Minibinder design against S-adenosylmethionine decarboxylase proenzyme

Target, the proenzyme from Pseudomonadota: MAQPLPQITVGAEAEAVYARAEVQSVPAPVSFIRSQPQKKKSEAAIRPDDENKPKDYFVEKDGLRYAGSHLILDMWNAENLDNVEIVERALKDAVTAAGATLLHIHVHQFSGEGGISGVAVLAESHISVHTWPERGYAAFDIFMCGEAKPALAIPALKAAFRPDWVSVGEHKRGIF

Starting binder, 76 residues: PSAEKLEVFRKTAEFMLEHPKFKDSLKKQGMTKESLVALAKILGQGGFYIYHVDTNELLPLSTLADFENFKRKMDQ

This is the structural model for those sequences.
Amino acid sequence: MAQPLPQITVGAEAEAVYARAEVQSVPAPVSFIRSQPQKKKSEAAIRPDDENKPKDYFVEKDGLRYAGSHLILDMWNAENLDNVEIVERALKDAVTAAGATLLHIHVHQFSGEGGISGVAVLAESHISVHTWPERGYAAFDIFMCGEAKPALAIPALKAAFRPDWVSVGEHKRGIF
Amino acid sequence: PSAEKLEVFRKTAEFMLEHPKFKDSLKKQGMTKESLVALAKILGQGGFYIYHVDTNELLPLSTLADFENFKRKMDQ
Repeated sequence: MAQPLPQITVGAEAEAVYARAEVQSVPAPVSFIRSQPQKKKSEAAIRPDDENKPKDYFVEKDGLRYAGSHLILDMWNAENLDNVEIVERALKDAVTAAGATLLHIHVHQFSGEGGISGVAVLAESHISVHTWPERGYAAFDIFMCGEAKPALAIPALKAAFRPDWVSVGEHKRGIF
Repeated sequence: PSAEKLEVFRKTAEFMLEHPKFKDSLKKQGMTKESLVALAKILGQGGFYIYHVDTNELLPLSTLADFENFKRKMDQ
């Protein structure tokens, strides 16, 4: 077992690029590409795209087939929400607790004594967080496919941030 | 959401606003019955839960039976 990914620190110019991407994701009106019918390449003379035998992480459980479980967590009256080291550690611990594999992680604290935005990129998808230390509030989303168990991440996050209470929404994604 | 889910969300909000485990936290946050119901309706479209921080149990709130179990767990 190994995952000796080095911690990589990027310079200010690379951060500006990331900041641009984050601004792009600021809540603009959703532009719909609901056209999920994007499926196929209309007609390939050759066999379809998915034939390279990619690993299909879809699960079949209780009569449903779906891609994964997506948990949306709201943590209230939490602590340590402005501590970058604790947030990064908590995300790593949550990944381990859920049985997922960490590929990359980035944690950014906004200027002043601002909140933290963080993302753990996993082989199974992701965990993300955004904190508001001045309100004691943190928003997490945990999406995992395959054999990972995203609900097992919650105790690790609770231990790090010690909220008074946590609400959770669960959504199965990719049902067919 | 179904009429049953909406009723469960209303009962849950009323219960939490008066329960010692949540009351002070909700007051500090400025939560109202209406905001808690809105939270449950929006966040819980696929399924709504409250995580029991003392027992580490994820407690569902989709049916009236779920709500009765939630009350029992919180009163223990």

The site centred on the target's strand from Asp164 to His171, flanked by Ile72, Asp74 and Trp76 on one side and by a helix bearing Ile154, Pro155 and Lys158 on the other. Binder residues 47 to 51 paired with that strand, while the binder's Met16, Phe22, Leu26, Met31 and Ile50 gathered around target Trp165.

All complexes were modelled, so the structures and binding outcomes here are predictions, not measurements. Each step mutated the template, meaning the best binder so far, and was compared with it. Mutations were carried forward only where stated.

Step 1 changed Glu7 to Lys, Tyr51 to Glu, Leu59 to Phe and Leu64 to Asp. Only Tyr51 had steady contacts, lying against target Ile154 and Val166. The result was a large predicted loss, with no reliable binding pose. Charges replacing tyrosine and leucine may have disturbed the interface or the fold, but no single cause could be identified.

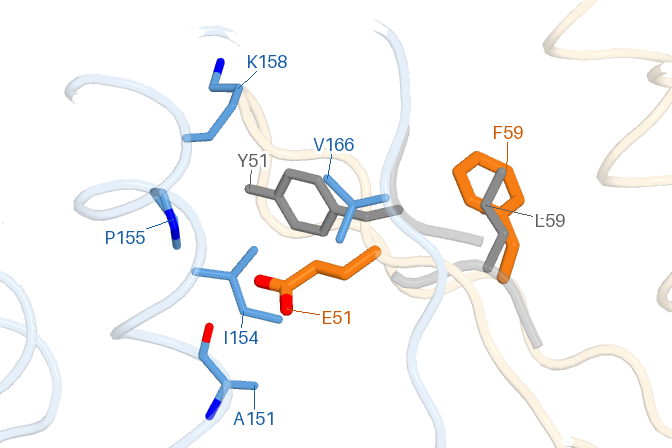
Tyr51 to Glu and Leu59 to Phe near target Ile154, Lys158 and Val166, with old side chains gray, new ones orange and target residues blue. The close-ups each come from a single predicted structure, whose polar contacts are dashed; a bond that most other predictions lack is treated as absent in the text.

Step 2 changed Gln45, a loop residue that grazed target His171, to Thr. This was predicted to be tolerated, with no clear change. Threonine made equally little contact, suggesting that the position contributed little.

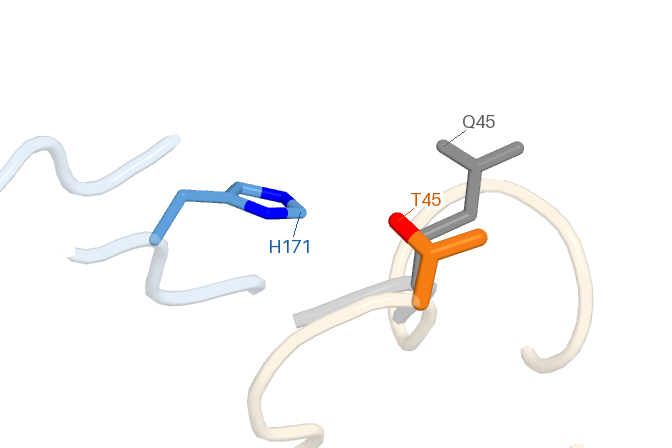
Gln45 to Thr beside target His171.

Step 3 changed Tyr49 to Val. The tyrosine had met target Val168 through both side-chain packing and a backbone hydrogen bond. The mutation was expected to reduce affinity sharply, and the model found no dependable pose. Valine suits strands, but was probably too small to replace the ring's packing.

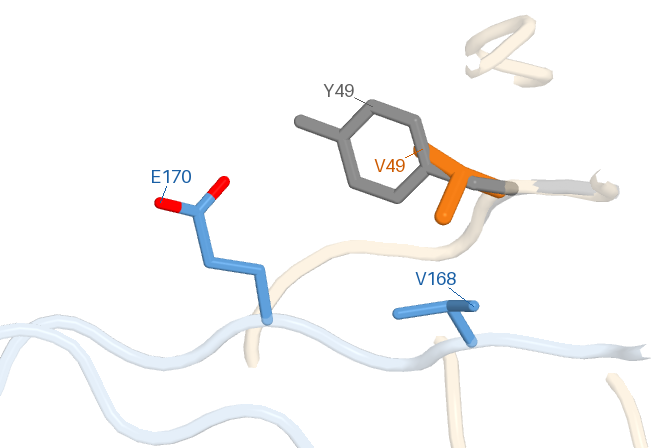
Tyr49 to Val with target Val168 and Glu170.

Step 4 combined Tyr51 to Glu with Asn56 to Asp. Tyr51 had covered target Ile154 and Val166, and Asn56 had hydrogen-bonded to target Lys158. Predicted binding stayed about level. The pose shifted, and both acids formed salt bridges with Lys158, perhaps offsetting the lost hydrophobic contact. Glu51 was thus not necessarily the culprit in step 1.

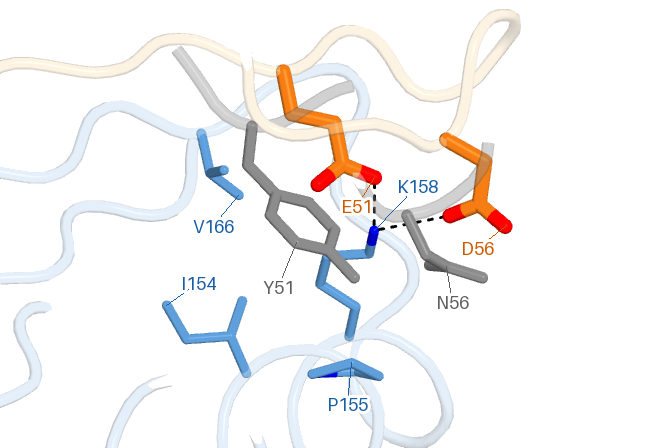
Tyr51 to Glu and Asn56 to Asp with target Ile154, Pro155, Lys158 and Val166.

Step 5 changed Leu43 to Gln in the binder's third helix, where leucine had rested on target Ile72 and Ser167 to Gly169. This gave a predicted gain and became the template. Glutamine still reached Ile72 and Gly169, and added hydrogen bonds to target Asp74 and Ser167. Its amide apparently satisfied polar groups that leucine could not.

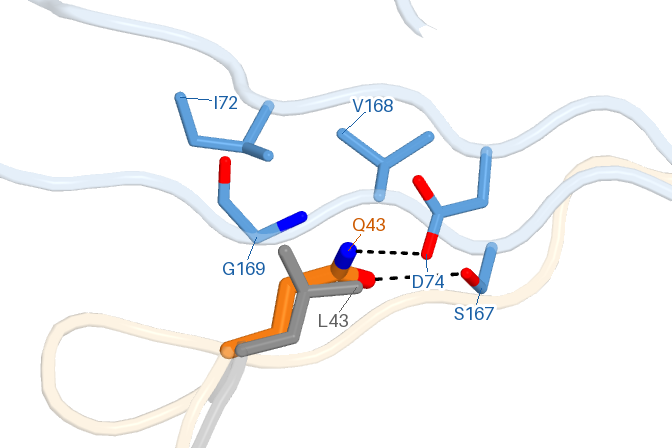
Leu43 to Gln among target Ile72, Asp74, Ser167 and Gly169.

Step 6 changed Leu26 to Asp, Gln29 to Leu, Leu39 to Ser and Gln43 to His. Both leucines had touched target Trp165, Gln29 had touched Trp76, and Gln43 had bonded to Asp74 and Ser167. The set was predicted to be very damaging. Leu29 still met Trp76, but Asp26 and Ser39 removed packing from Trp165, despite a hydrogen bond from Asp26. His43 kept the Asp74 bond and lost the one to Ser167. Either loss could have contributed.

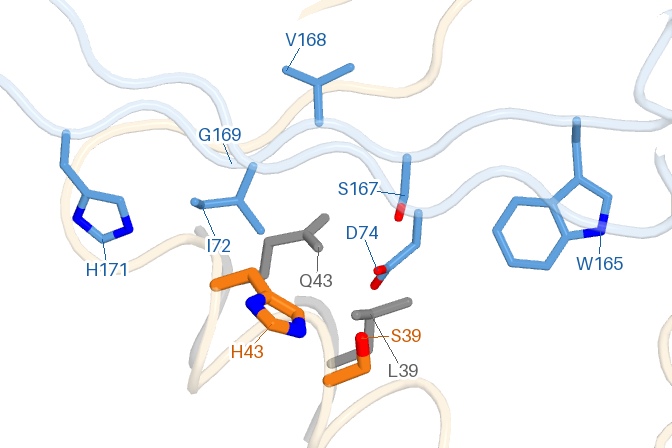
Gln43 to His and Leu39 to Ser near target Asp74, Trp165 and Ser167.

Step 7 changed Phe22 to Arg and Val53 to Leu, which had contacted target Trp165 and Lys158 respectively. A large predicted loss followed. Leu53 retained its contacts and added target Asp164, whereas Arg22 only brushed Trp165. Losing the aromatic partner seemed the likelier cause.

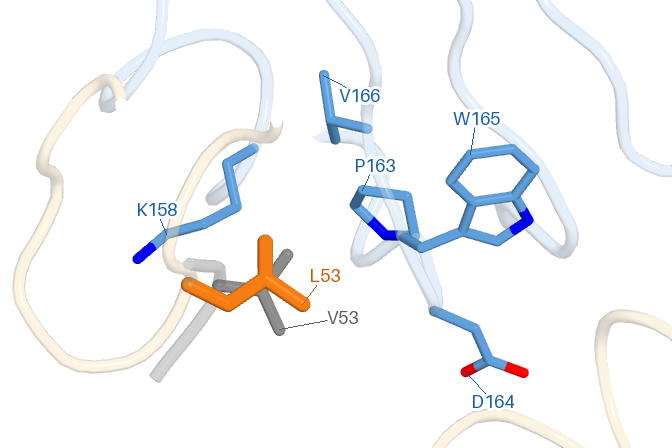
Val53 to Leu near target Lys158, Asp164 and Trp165.

Step 8 changed Gly47 to His and Tyr51 to Val. Gly47 had paired with the backbone of target Glu170, and Tyr51 had spanned Ile154, Pro155, Lys158 and Val166. The pair was expected to reduce affinity greatly. Both backbone bonds survived, but the pose moved, Val51 missed Pro155, and binder Leu58 left target Val168. Bulk at 47 or shorter reach at 51 might have been responsible.

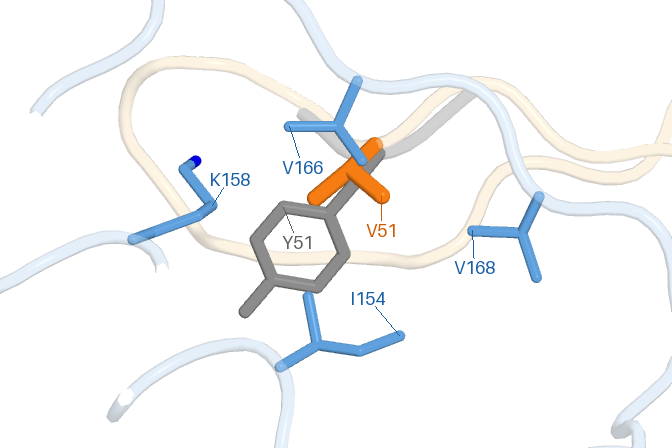
Tyr51 to Val with target Ile154, Lys158, Val166 and Val168.

Step 9 changed Tyr51 to Leu and Asn56 to Asp, replacing the same tyrosine and the hydrogen-bond partner of target Lys158. The combination was predicted to be advantageous and became the template. Leu51 retained Ile154, Lys158 and Val166, while Asp56 touched Pro155 and formed a salt bridge with Lys158. Unlike step 4, this added charge pairing while keeping hydrophobic cover, a plausible reason for the gain.

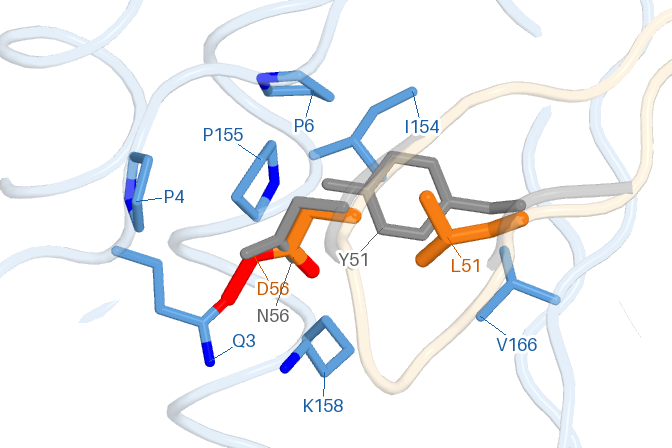
Tyr51 to Leu and Asn56 to Asp with target Ile154, Pro155, Lys158 and Val166.

Step 10 changed Met31, a loop residue against target Trp165, to Phe. The prediction was essentially unchanged. The ring reached both Trp76 and Trp165, but binder Gln29 lost contact with Trp165, possibly cancelling any benefit.

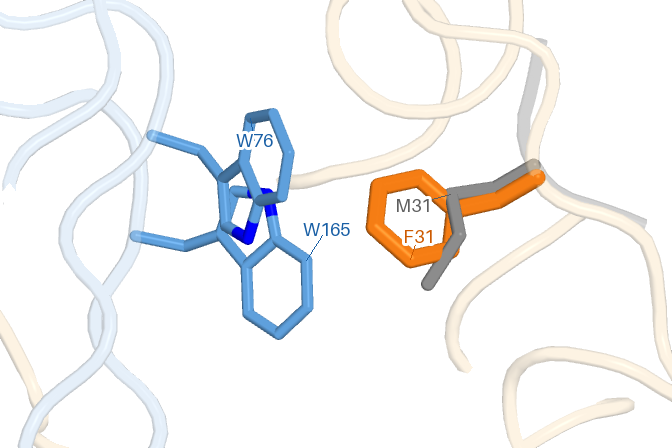
Met31 to Phe with target Trp76 and Trp165.

Step 11 changed Leu39 to Arg, Gly46 to Arg, Gly47 to Asp and Thr55 to Leu. Leu39 had touched target Trp165, the glycines lay by Glu170, and Thr55 had no steady partner. The predicted loss was large, leaving no trustworthy pose. Arg39 may have disrupted the hydrophobic cluster, and Asp47 may have repelled Glu170.

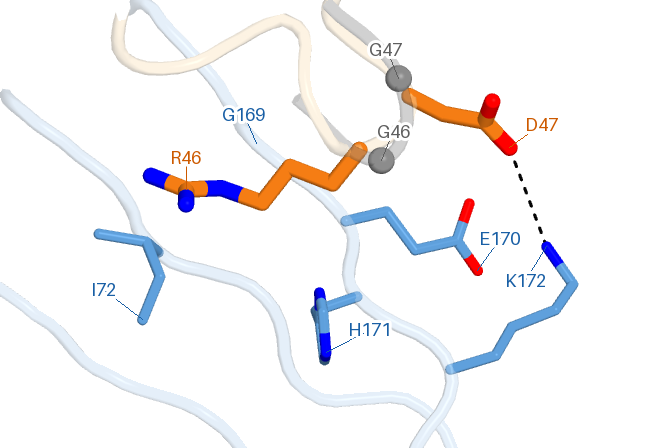
Gly47 to Asp and Gly46 to Arg near target Gly169, Glu170 and His171.

Step 12 changed Gln43 to Glu, Leu51 to Ala, Asp56 to Glu and Leu59 to Phe. The first three had engaged target Asp74 and Ser167, the Ile154 patch, and Lys158 respectively, while Leu59 lacked a steady contact. This was predicted to be severely damaging, and the pose became uncertain. Likely contributors were Glu43 facing the like-charged Asp74, and Ala51 giving up packing.

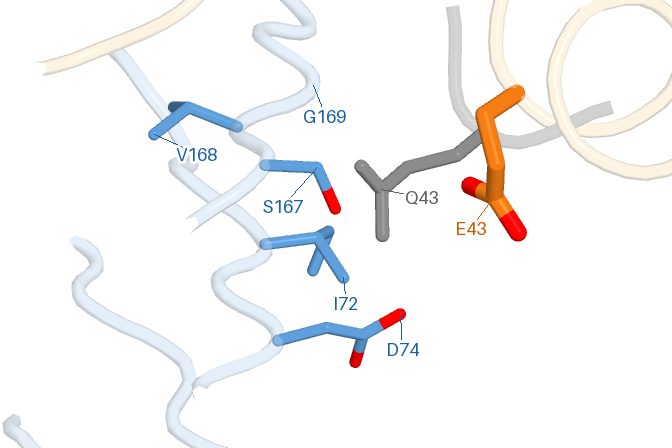
Gln43 to Glu near target Ile72, Asp74 and Ser167.

Step 13 changed Val53 to Ser. Valine had leaned on target Lys158 and bonded to it through its backbone. The mutation was expected to reduce affinity. Serine paired with the backbone of target Asp164 instead, and the pose shifted, separating binder Leu51 from Ile154 and Leu58 from Val168. The new bond apparently did not repay these losses.

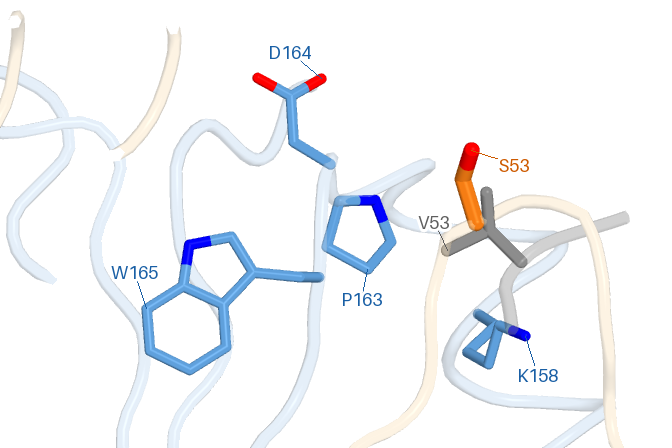
Val53 to Ser with target Lys158 and Asp164.

Step 14 changed Thr12 to Val, Met31 to Phe, His52 to Ala and Val53 to Ser. Met31 had contacted target Trp165 and Val53 had contacted Lys158, while the other two had no steady partners. Together they produced a predicted gain and became the template. Val12 stayed off the interface, and Phe31 reached both target tryptophans. Ser53 paired with Asp164, and this time the backbones of Ala52, Ser53 and Thr55 all bonded to Lys158. Since neither Phe31 nor Ser53 had helped alone, the benefit seemed to depend on context, perhaps a loop better able to wrap the lysine.

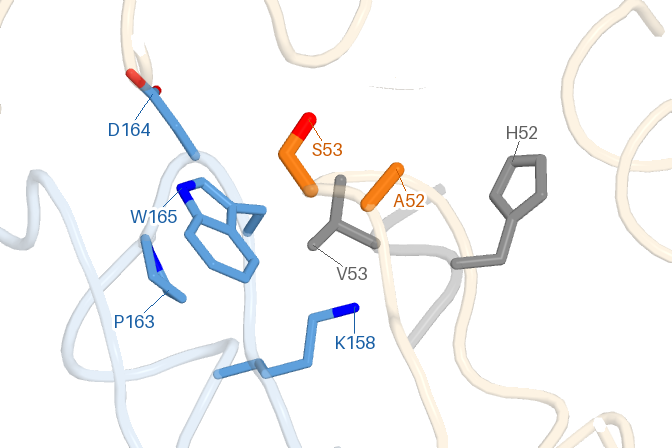
Val53 to Ser and His52 to Ala near target Lys158 and Asp164.

Step 15 changed Leu39 to Ile, Gly47 to Ser, Phe48 to Val and Tyr49 to Phe. These had contacted target Trp165, Glu170, Ser167 and Val168 respectively, with Tyr49 also hydrogen-bonding to Glu170. The outcome was a predicted loss. Strand pairing persisted, but Ile39 and Val48 hardly reached the target and Phe49 lacked the hydroxyl for Glu170. Several small deficits probably added up.

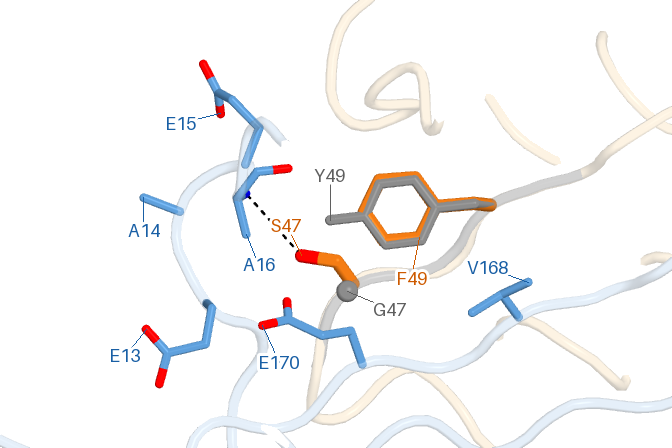
Tyr49 to Phe and Gly47 to Ser near target Val168 and Glu170.

Step 16 changed Lys21 to His, Ser25 to Glu, Ile50 to Ala and Asp56 to Glu. Lys21 had skimmed target Asp164 and Ser25 had bonded to it; Ile50 had covered Trp165 and Ser167, and Asp56 had paired with Lys158. Affinity was expected to fall steeply, and no convincing pose emerged. Glu25 may have repelled Asp164, and Ala50 may have left a cavity beside Trp165.

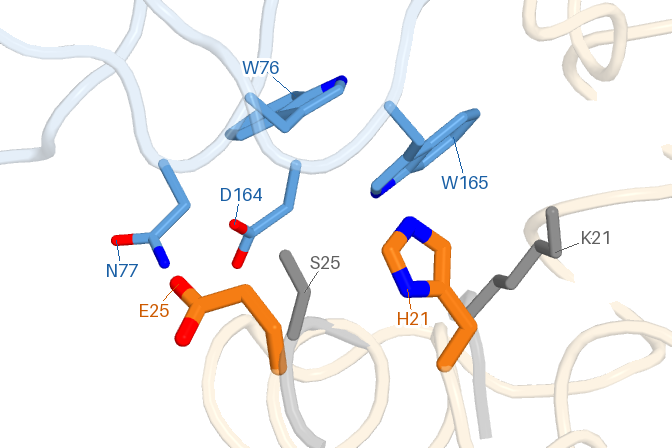
Ser25 to Glu and Lys21 to His near target Asp164 and Trp165.

Step 17 reverted Phe31 to Met and Ala52 to His. Phe31 had touched target Trp76 and Trp165, and Ala52 had bonded to Lys158 through its backbone. The reversal was predicted to be damaging. Both positions kept those contacts, but binder Ser53 lost its bond to Lys158 and Gln29 lost one to the backbone of target Arg135. This suggested that Phe31, Ala52 or both supported the arrangement of step 14.

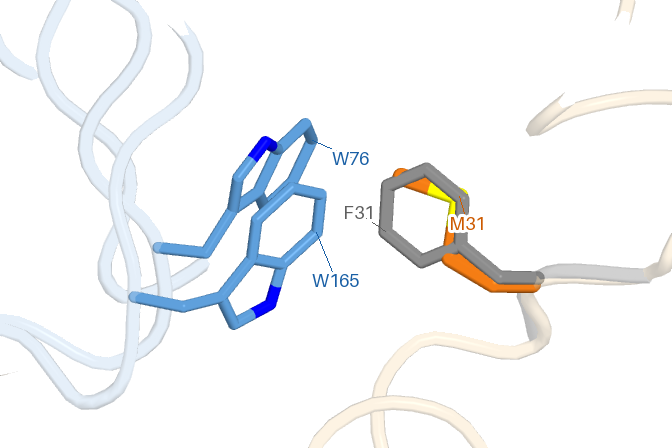
Phe31 to Met with target Trp76 and Trp165.

The best design was the template from step 14, a large predicted gain over the start with a confidently modelled interface. It carried Thr12 to Val, Met31 to Phe, Leu43 to Gln, Tyr51 to Leu, His52 to Ala, Val53 to Ser and Asn56 to Asp.

Final binder: PSAEKLEVFRKVAEFMLEHPKFKDSLKKQGFTKESLVALAKIQGQGGFYILASDTDELLPLSTLADFENFKRKMDQ

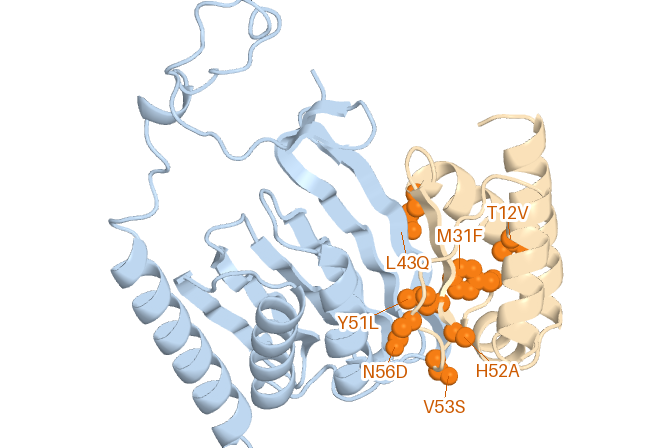
The final complex, with the target pale blue, the binder pale orange and side chains that differ from the start as orange spheres.

Overall, the predictions favored a binder strand paired along target Val166 to Glu170, with Tyr49 against Val168, Leu51 near Val166, and Gly47 and Phe48 retained. Around target Trp165 they favored substantial hydrophobic side chains at binder positions 16, 22, 26, 31, 36, 39 and 50. Target Asp74 and Ser167 were best served by the neutral amide of Gln43. Target Lys158 was best served by Asp56 and the backbone around Ala52 and Ser53, with that serine favored only alongside other mutations. Shrinking Tyr49 to Val was disfavored on its own. Evidence from combined mutations also argued against small or charged residues around Trp165, and against acids facing target Asp74, Asp164 or Glu170.